# Fitting a minibinder to a UspA domain protein

The starting design is a 63-residue minibinder with three helices, set against a UspA domain protein from Bacillaceae.

Target sequence: MKTDHTRDERILVCVNYGHTGRRLIRRGGQLSNKLGAELIILIFDSLPDDEFAYHKEIDIAVFKELAKAYNAKVIIKKEKAIDITNTIVTTAKSEHISQIIIGQMAESIWATVLGRSVIDVLLKQVPSADLHVIPIDRSSAQEEWEYDLGVRAYLAENDDGSYDLLYENNSRVKYEGIFLNSIHTEFENGIFSFLSEEHKTMEVRVVNGKVLSFVDIDDVEGTDR

Starting binder: SKMDEREVRTGVKFLEHLKREIEESGNYTEEEKEVMVRGVDANIEAIRNGDREILRQLWNIFF

The two are predicted to dock like this:
């Protein structure tokens, strides 16, 4: 049972937060389908609770939904950001991973911030697993880099059923979420991500600081196309 | 810089959180922590000076 020679690959996708994690899970899911491999998504809960609690809630919910779409096992680890490499190593060993997927840009920052190479550690400490580093160009770097860092924001309801994007809570606020501003405009254009009342992840387009309607604005993955 | 001041502030707050994690860690020597903290401070300074590439790399460093 454990060694079906046609389905003995186990893929680990490592994600933390943000729009990049969605693309990594999609890539791992496509590879899993083509290989007939089991897919495991490792989610790092490493953002600080006080400033980023809602960032974490939204991103984790999105990653769980994507994992479900690919019939993947989800592992969530609440660890310090500086301990992510060790978390990958221990998880890869305990889950008998044969292929690890991470993003390319992690390497340059890891050497600067953490004082060690993630790739070197993984190759040395998990030699039984292939390592897939997703290059910036293959992740559609322009689409991936069209949005800046998400910030906590709010949608406040207007009388006509539209919403204003605000950065502070008030009595008109109906939704709290994360706004990802487009880097190519001086207006507040971008994506607002939030959880619905039914705890489903939603992304809506913001144009000039407003959301006109939620109807027909439900393409969570449309930015890839 | 083409970045919104709010986006810079959020990135800097995250990096300051990383610095606290480094300082409080029991898994690194004091010499290692000193190098790591200098790295974090360099990235904070770059972001404050409008280096958009560092913000992009920061978010991708954590997948």

Helix 1 runs along the target from Y167 and L149, past L47 and F52, to the K80–I82 loop. Helix 2 rests on target V113, and helix 3 reaches target N16, A106 and W110. All structures and binding changes here are computed, not measured. Each mutant is made from and compared with the parent, the best design so far.

## 1. E21Y/L58W/I61M/F62H

Would E21Y/L58W/I61M/F62H likely compromise the binder's hold on the target?

Prediction: Yes, the hold likely weakens.

On helix 1, Y21 trades glutamate's hydrogen bonds to the backbone of target A81 and I82 for one to D83. On helix 3, W58 gains contacts with target Y17 and I109, and M61 moves from A106 to M105, but H62 loses phenylalanine's packing against I84 and W110. Either loss could outweigh the gains.

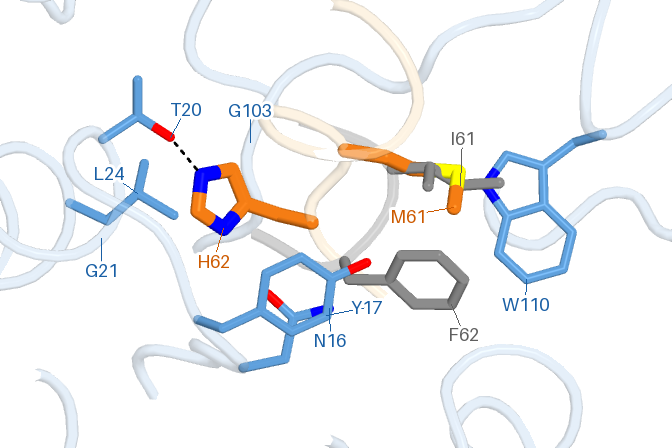
I61M/F62H near target N16, Y17 and W110, with old side chains gray, new ones orange and target residues blue. Only one of the repeated predictions is pictured each time, with dashes for its possible hydrogen bonds; the text follows the consensus of the predictions, so the two can differ.

## 2. H17M/E21D/I22Q/I61V

Does H17M/E21D/I22Q/I61V raise binding?

Prediction: It doesn't; binding is about flat.

M17 rests on target P48 as histidine did. The shorter D21 loses the hydrogen bonds to the target loop, while Q22 and V61 make new ones to target V113 and N16. The binder shifts, and these exchanges may cancel.

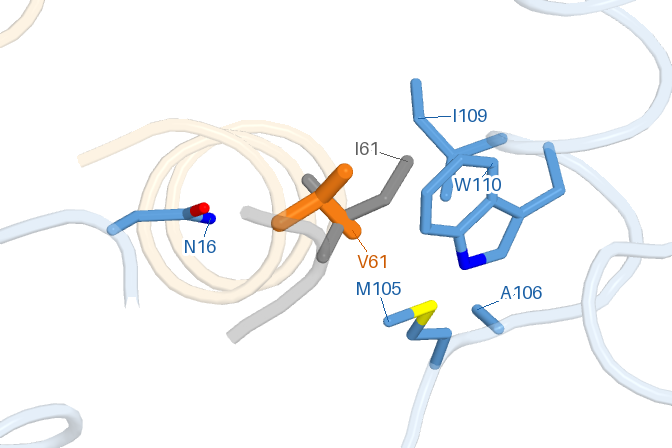
I61V beside target N16, M105 and A106.

## 3. L55I/I61V/F62L

Does L55I/I61V/F62L improve recognition of the target?

Prediction: No, recognition is essentially unaffected.

Position 55 has no lasting contact in either form. The smaller V61 and L62 only graze the target, giving up packing on A106, I84 and W110. The contacts do not explain why this costs so little.

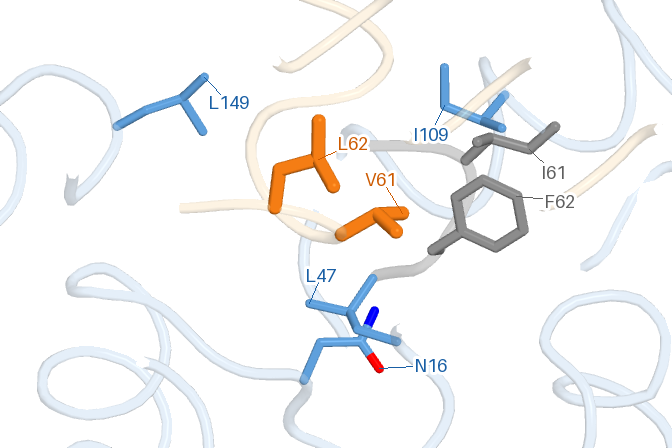
I61V/F62L near target N16, L47 and I109, with the old binder laid onto the new pose.

## 4. E7N/E21Y/V40F/N43F

Which label fits E7N/E21Y/V40F/N43F: beneficial, detrimental or neutral?

Prediction: Strongly detrimental.

N7 removes a negative charge that sat near target D148, Y21 replaces the hydrogen-bonding glutamate, and two bulky rings enter helix 2 where it faces target V113. The mutant cannot be placed reliably on the target, so the cause stays unresolved.

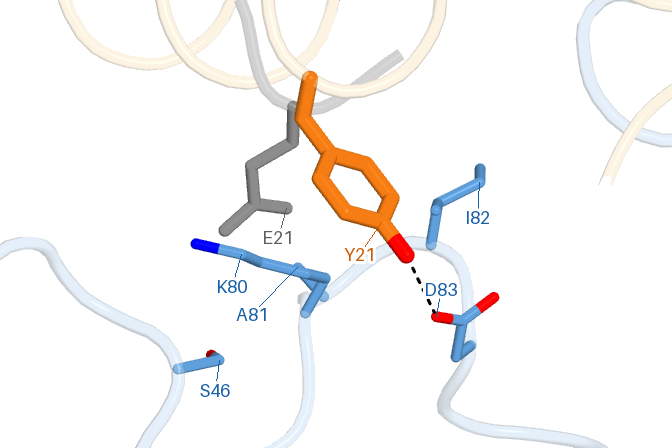
E21Y and the target's K80–D83 loop.

## 5. M36K/Q57E/W59F/N60Q

Is binding tighter or looser after M36K/Q57E/W59F/N60Q?

Prediction: Neither, really.

K36 replaces packing on target V113 with a hydrogen bond to its backbone. E57 reaches target A106, F59 stays on L149, and Q60 moves from T20 to I136. As the binder shifts, helix 1 loses some packing on target F52 and I82, perhaps offsetting the gains.

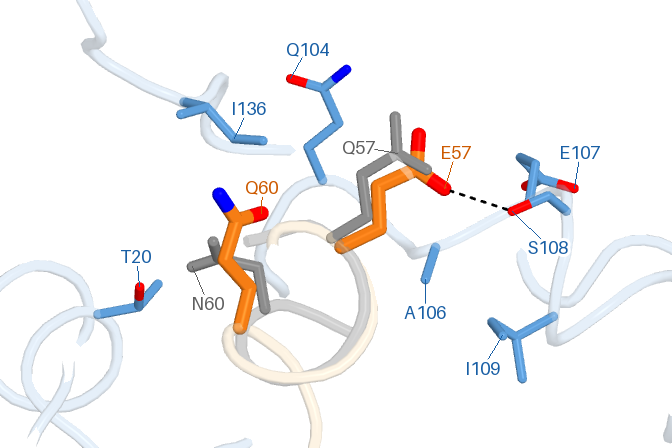
N60Q/Q57E near target T20, A106 and I136.

## 6. M3L/R6A/K13A/F63Q

Would M3L/R6A/K13A/F63Q likely loosen the binder's grip?

Prediction: Unlikely; the grip probably tightens.

Where methionine only brushed target D148, L3 packs against Y167, F179 and N181. A6 adds target V151, and A13 meets F52. Trimming two long, charged side chains plausibly lets helix 1 settle against these nonpolar groups. At the binder's tail, Q63 hydrogen-bonds to the backbone of target Y17, which phenylalanine only grazed. The four mutations share the credit, and this becomes the parent.

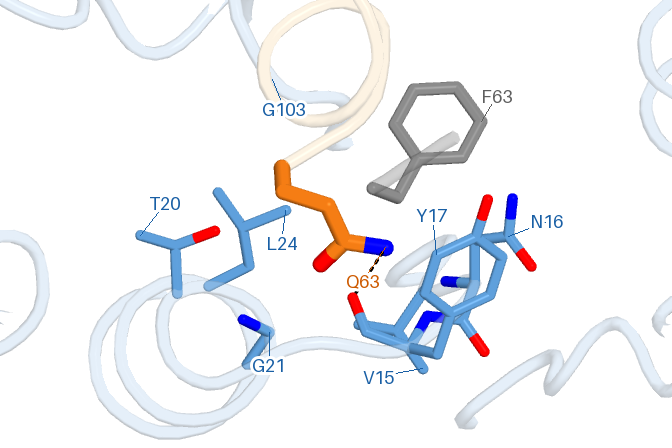
F63Q among target N16, Y17 and T20.

## 7. M36R

Does M36R strengthen binding?

Prediction: It does.

On helix 2, arginine replaces methionine's packing on target V113 with a hydrogen bond to its backbone. Carbonyls near a helix end are often free to accept such bonds. Lysine made a similar bond in mutant 5 without a net gain, so arginine's shape or the new contacts of binder W59 with target N16, L47 and H55 may also matter. R36 is carried forward.

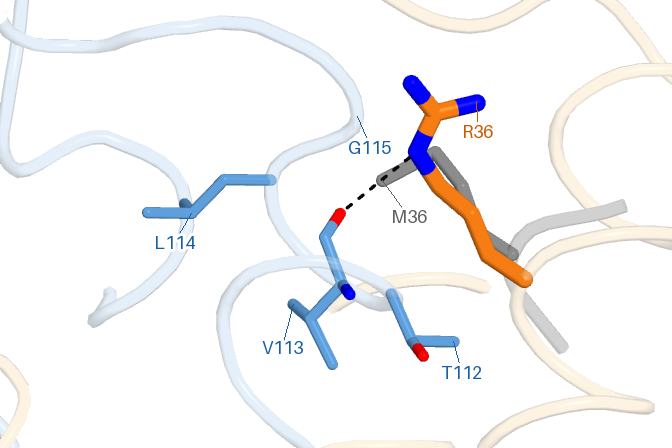
M36R beside target T112, V113 and L114.

## 8. E21Q/Q57L/N60Q/F62W

Does E21Q/Q57L/N60Q/F62W confer better recognition?

Prediction: No, recognition worsens.

Q21 keeps the hydrogen bond to target A81 but loses the one to I82, and L57 cannot make glutamine's bond to target S108. Q60 gains target I136. In this parent, F62 sits in a largely hydrophobic pocket including target I84, I88, I102 and V118, whereas the larger W62 lies against L47. Any of these losses could contribute.

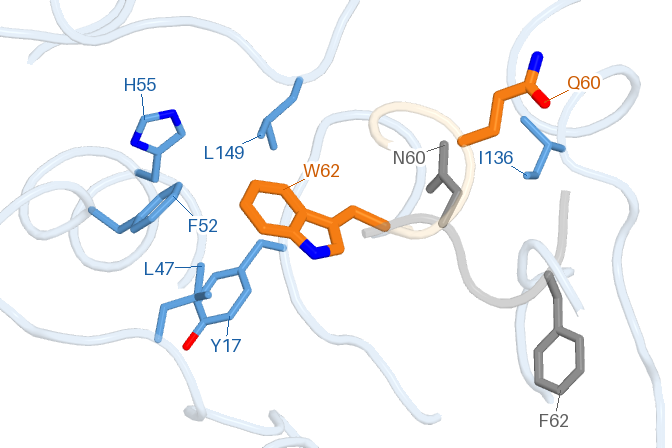
F62W/N60Q near target L47, F52 and I136, with the old binder laid onto the new pose.

## 9. N43F

Is N43F beneficial, detrimental or neutral?

Prediction: Neutral.

The ring extends helix 2's packing from target I109 to T112 as well. Meanwhile, binder R36 and Q57 lose their hydrogen bonds to target V113 and S108, which may cancel the benefit.

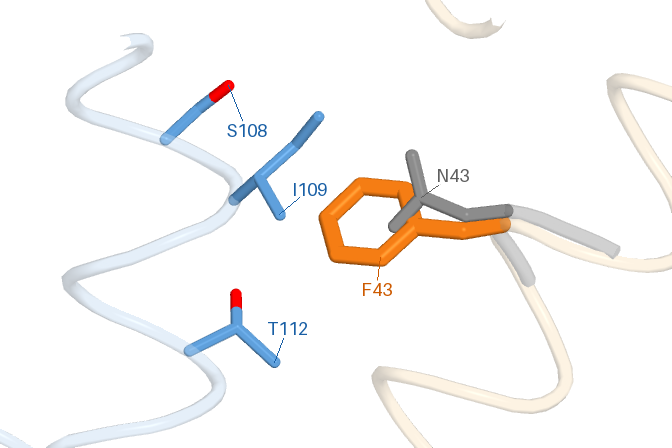
N43F beside target S108, I109 and T112.

## 10. Y28F

Does Y28F make binding tighter or looser?

Prediction: Neither, to any real degree.

In the loop after helix 1, tyrosine packs on target I82 and hydrogen-bonds to the backbone of V113. Phenylalanine lacks the hydroxyl and only skims both residues, suggesting that these contacts add little.

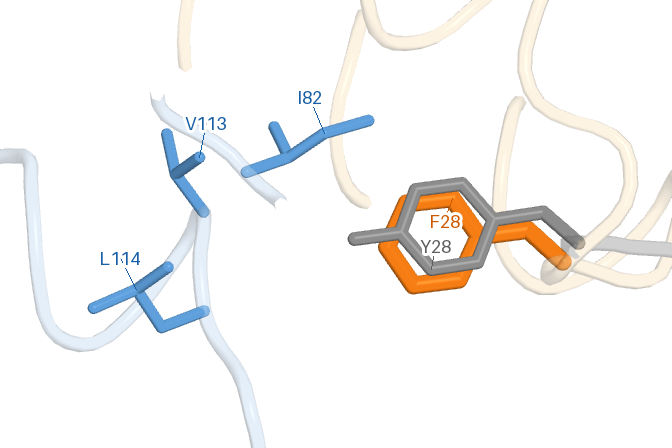
Y28F near target I82, V113 and L114.

## 11. E21F

Would E21F likely compromise the hold on the target?

Prediction: Yes, and severely.

Phenylalanine still packs on target A81 and I82 and reaches V113, but it cannot accept hydrogen bonds from the loop's backbone. Binder L58 and W59 also lose bonds to target W110 and N16. Since aspartate was tolerated in mutant 2 without the loop bonds, the damage probably also reflects a bulky, nonpolar ring occupying a site suited to an acid.

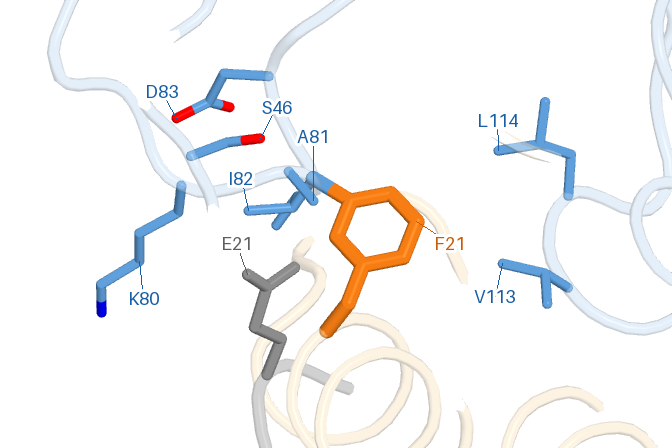
E21F beside target K80, A81, I82 and V113.

## 12. E24F/R36L/Q57N

Does E24F/R36L/Q57N raise binding?

Prediction: It doesn't; it lowers it.

Position 24 hardly reaches target K80 in either form. L36 packs on target L114 but gives up the hydrogen bond to V113, while the shorter N57 loses glutamine's contacts with A106, S108 and W110. The changes at 36 and 57 are the likelier causes.

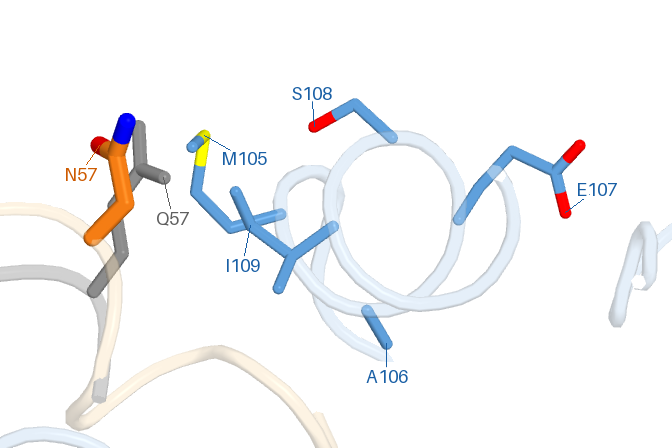
Q57N facing target A106, S108 and I109.

## 13. L58V/N60I/I61A/F62M

Does L58V/N60I/I61A/F62M improve recognition?

Prediction: Yes, recognition improves.

The binder shifts, and helix 3 finds new partners. V58 loses a backbone hydrogen bond to target W110, but I60 packs on A106 and I136, where asparagine made only glancing contacts. Small A61 fits against target I109 and W110, and M62 leaves phenylalanine's pocket for Y17 and F52. Binder R56 also gains a salt bridge to target D137. The gain seems to come from this refitting as a whole, and all four mutations enter the parent.

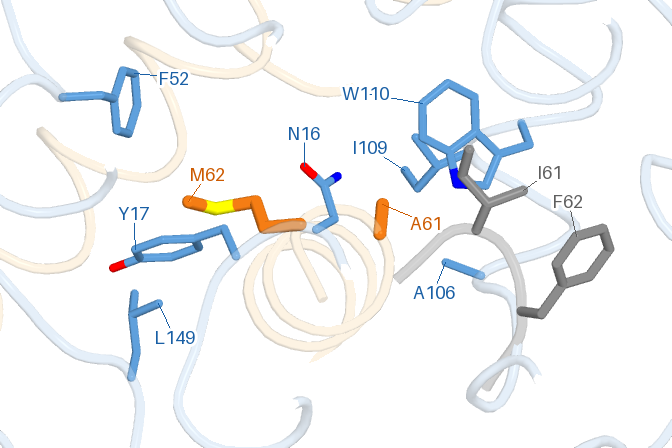
F62M/I61A among target Y17, F52, I109 and W110, with the old binder laid onto the new pose.

## 14. N43F/Q57E/W59K

Which label suits N43F/Q57E/W59K: beneficial, detrimental or neutral?

Prediction: Beneficial.

F43 packs on target I109 and T112, which asparagine barely reached. E57 stays on I109 and adds a hydrogen bond to target S108. K59 gives up tryptophan's contacts with target I136 and W145 but keeps L149 and lies beside D148, where a positive charge may help. N43F alone was neutral in an earlier parent, so the gain may need its companions or the new pose. This becomes the parent.

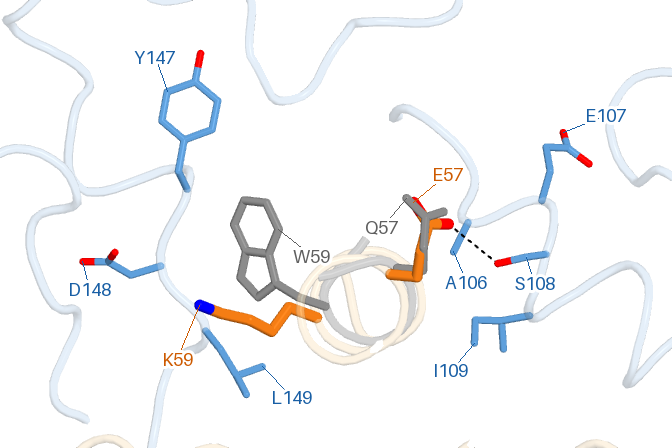
W59K/Q57E near target S108, I109, D148 and L149.

## 15. T10L/F14M/L18V/I22W

Tighter or looser binding after T10L/F14M/L18V/I22W?

Prediction: Much looser.

All four lie on helix 1's binding face. L10 adds target F52 and V151, and W22 spreads from V113 to I82 and L114. However, M14 loses phenylalanine's packing on target L47 and W110, and V18 also leaves W110. New contacts on either side apparently cannot replace that central hydrophobic fit.

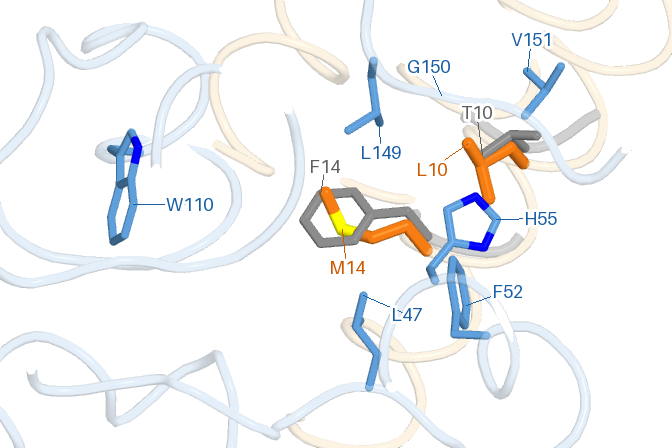
T10L/F14M among target L47, F52, W110 and L149.

## 16. E21L/F43L/E57R

Would E21L/F43L/E57R likely weaken the binder's hold?

Prediction: Yes, it likely would.

L43 and R57 keep their predecessors' target partners, although R57 reverses the charge. L21 still packs on target K80–I82 but makes no hydrogen bonds there, and binder L18 loses target W110. Given the result for E21F, position 21 is the leading suspect.

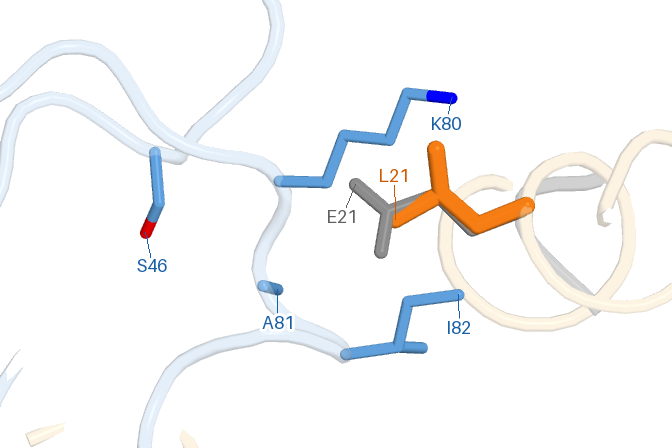
E21L against target K80, A81 and I82.

## 17. L3N/I22A/E57Q

Does L3N/I22A/E57Q increase binding?

Prediction: No, it reduces it.

N3 keeps most of leucine's neighbors and hydrogen-bonds to target Y167, but puts a polar amide against an aromatic patch. A22 no longer reaches target V113, and Q57 loses the bond to S108. Each could be part of the cost.

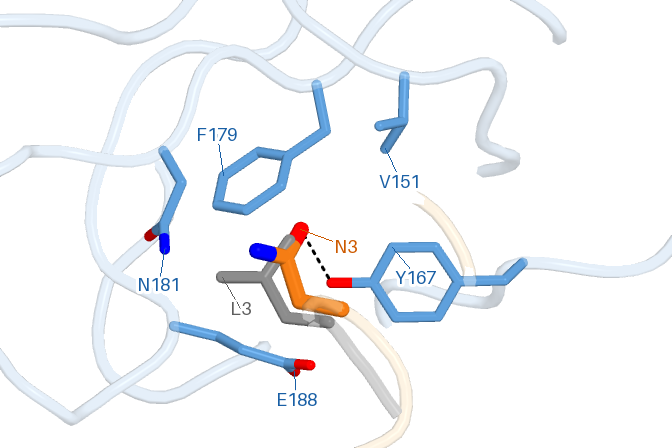
L3N beside target Y167, F179 and N181.

## What this target wants

The best design overall is mutant 14, which also carries the mutations of mutants 6, 7 and 13. It is predicted to bind far better than the starting design, with a confidently modelled interface.

Final binder: SKLDEAEVRTGVAFLEHLKREIEESGNYTEEEKEVRVRGVDAFIEAIRNGDREILREVKIAMQ

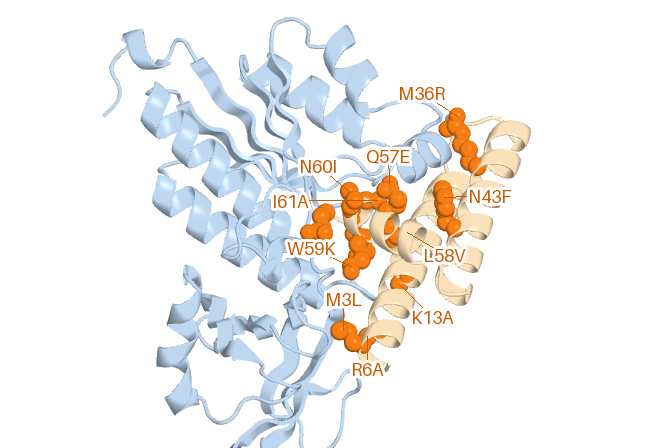
The final complex, with the target pale blue, the binder pale orange and side chains that differ from the start as orange spheres.

On helix 1, the predictions favor an acid at 21, best supported as a glutamate that hydrogen-bonds to the backbone of target A81 and I82. They also favor a hydrophobic face: L3 on target Y167 and F179, F14 and L18 on W110, and I22 on V113, with small alanines at 6 and 13.

On helix 2, they favor arginine at 36, bonding to the backbone of target V113 and L114, and accommodate phenylalanine at 43 over I109 and T112.

On helix 3 and the tail, they favor compact or flexible nonpolar residues at 60–62 amid well-placed polar ones: binder R56 by target D137, E57 by S108, K59 by D148 and Q63 by T20. Apart from positions 21 and 36, these preferences rest on mutations made in groups.

The predictions argue against aromatic or aliphatic replacements for E21, against shrinking F14 and L18 together, and against trading the polar contacts at 36 and 57 for greasy or shorter side chains. Added bulk and extra contacts are no guarantee of tighter predicted binding; each side chain has to suit the patch it faces.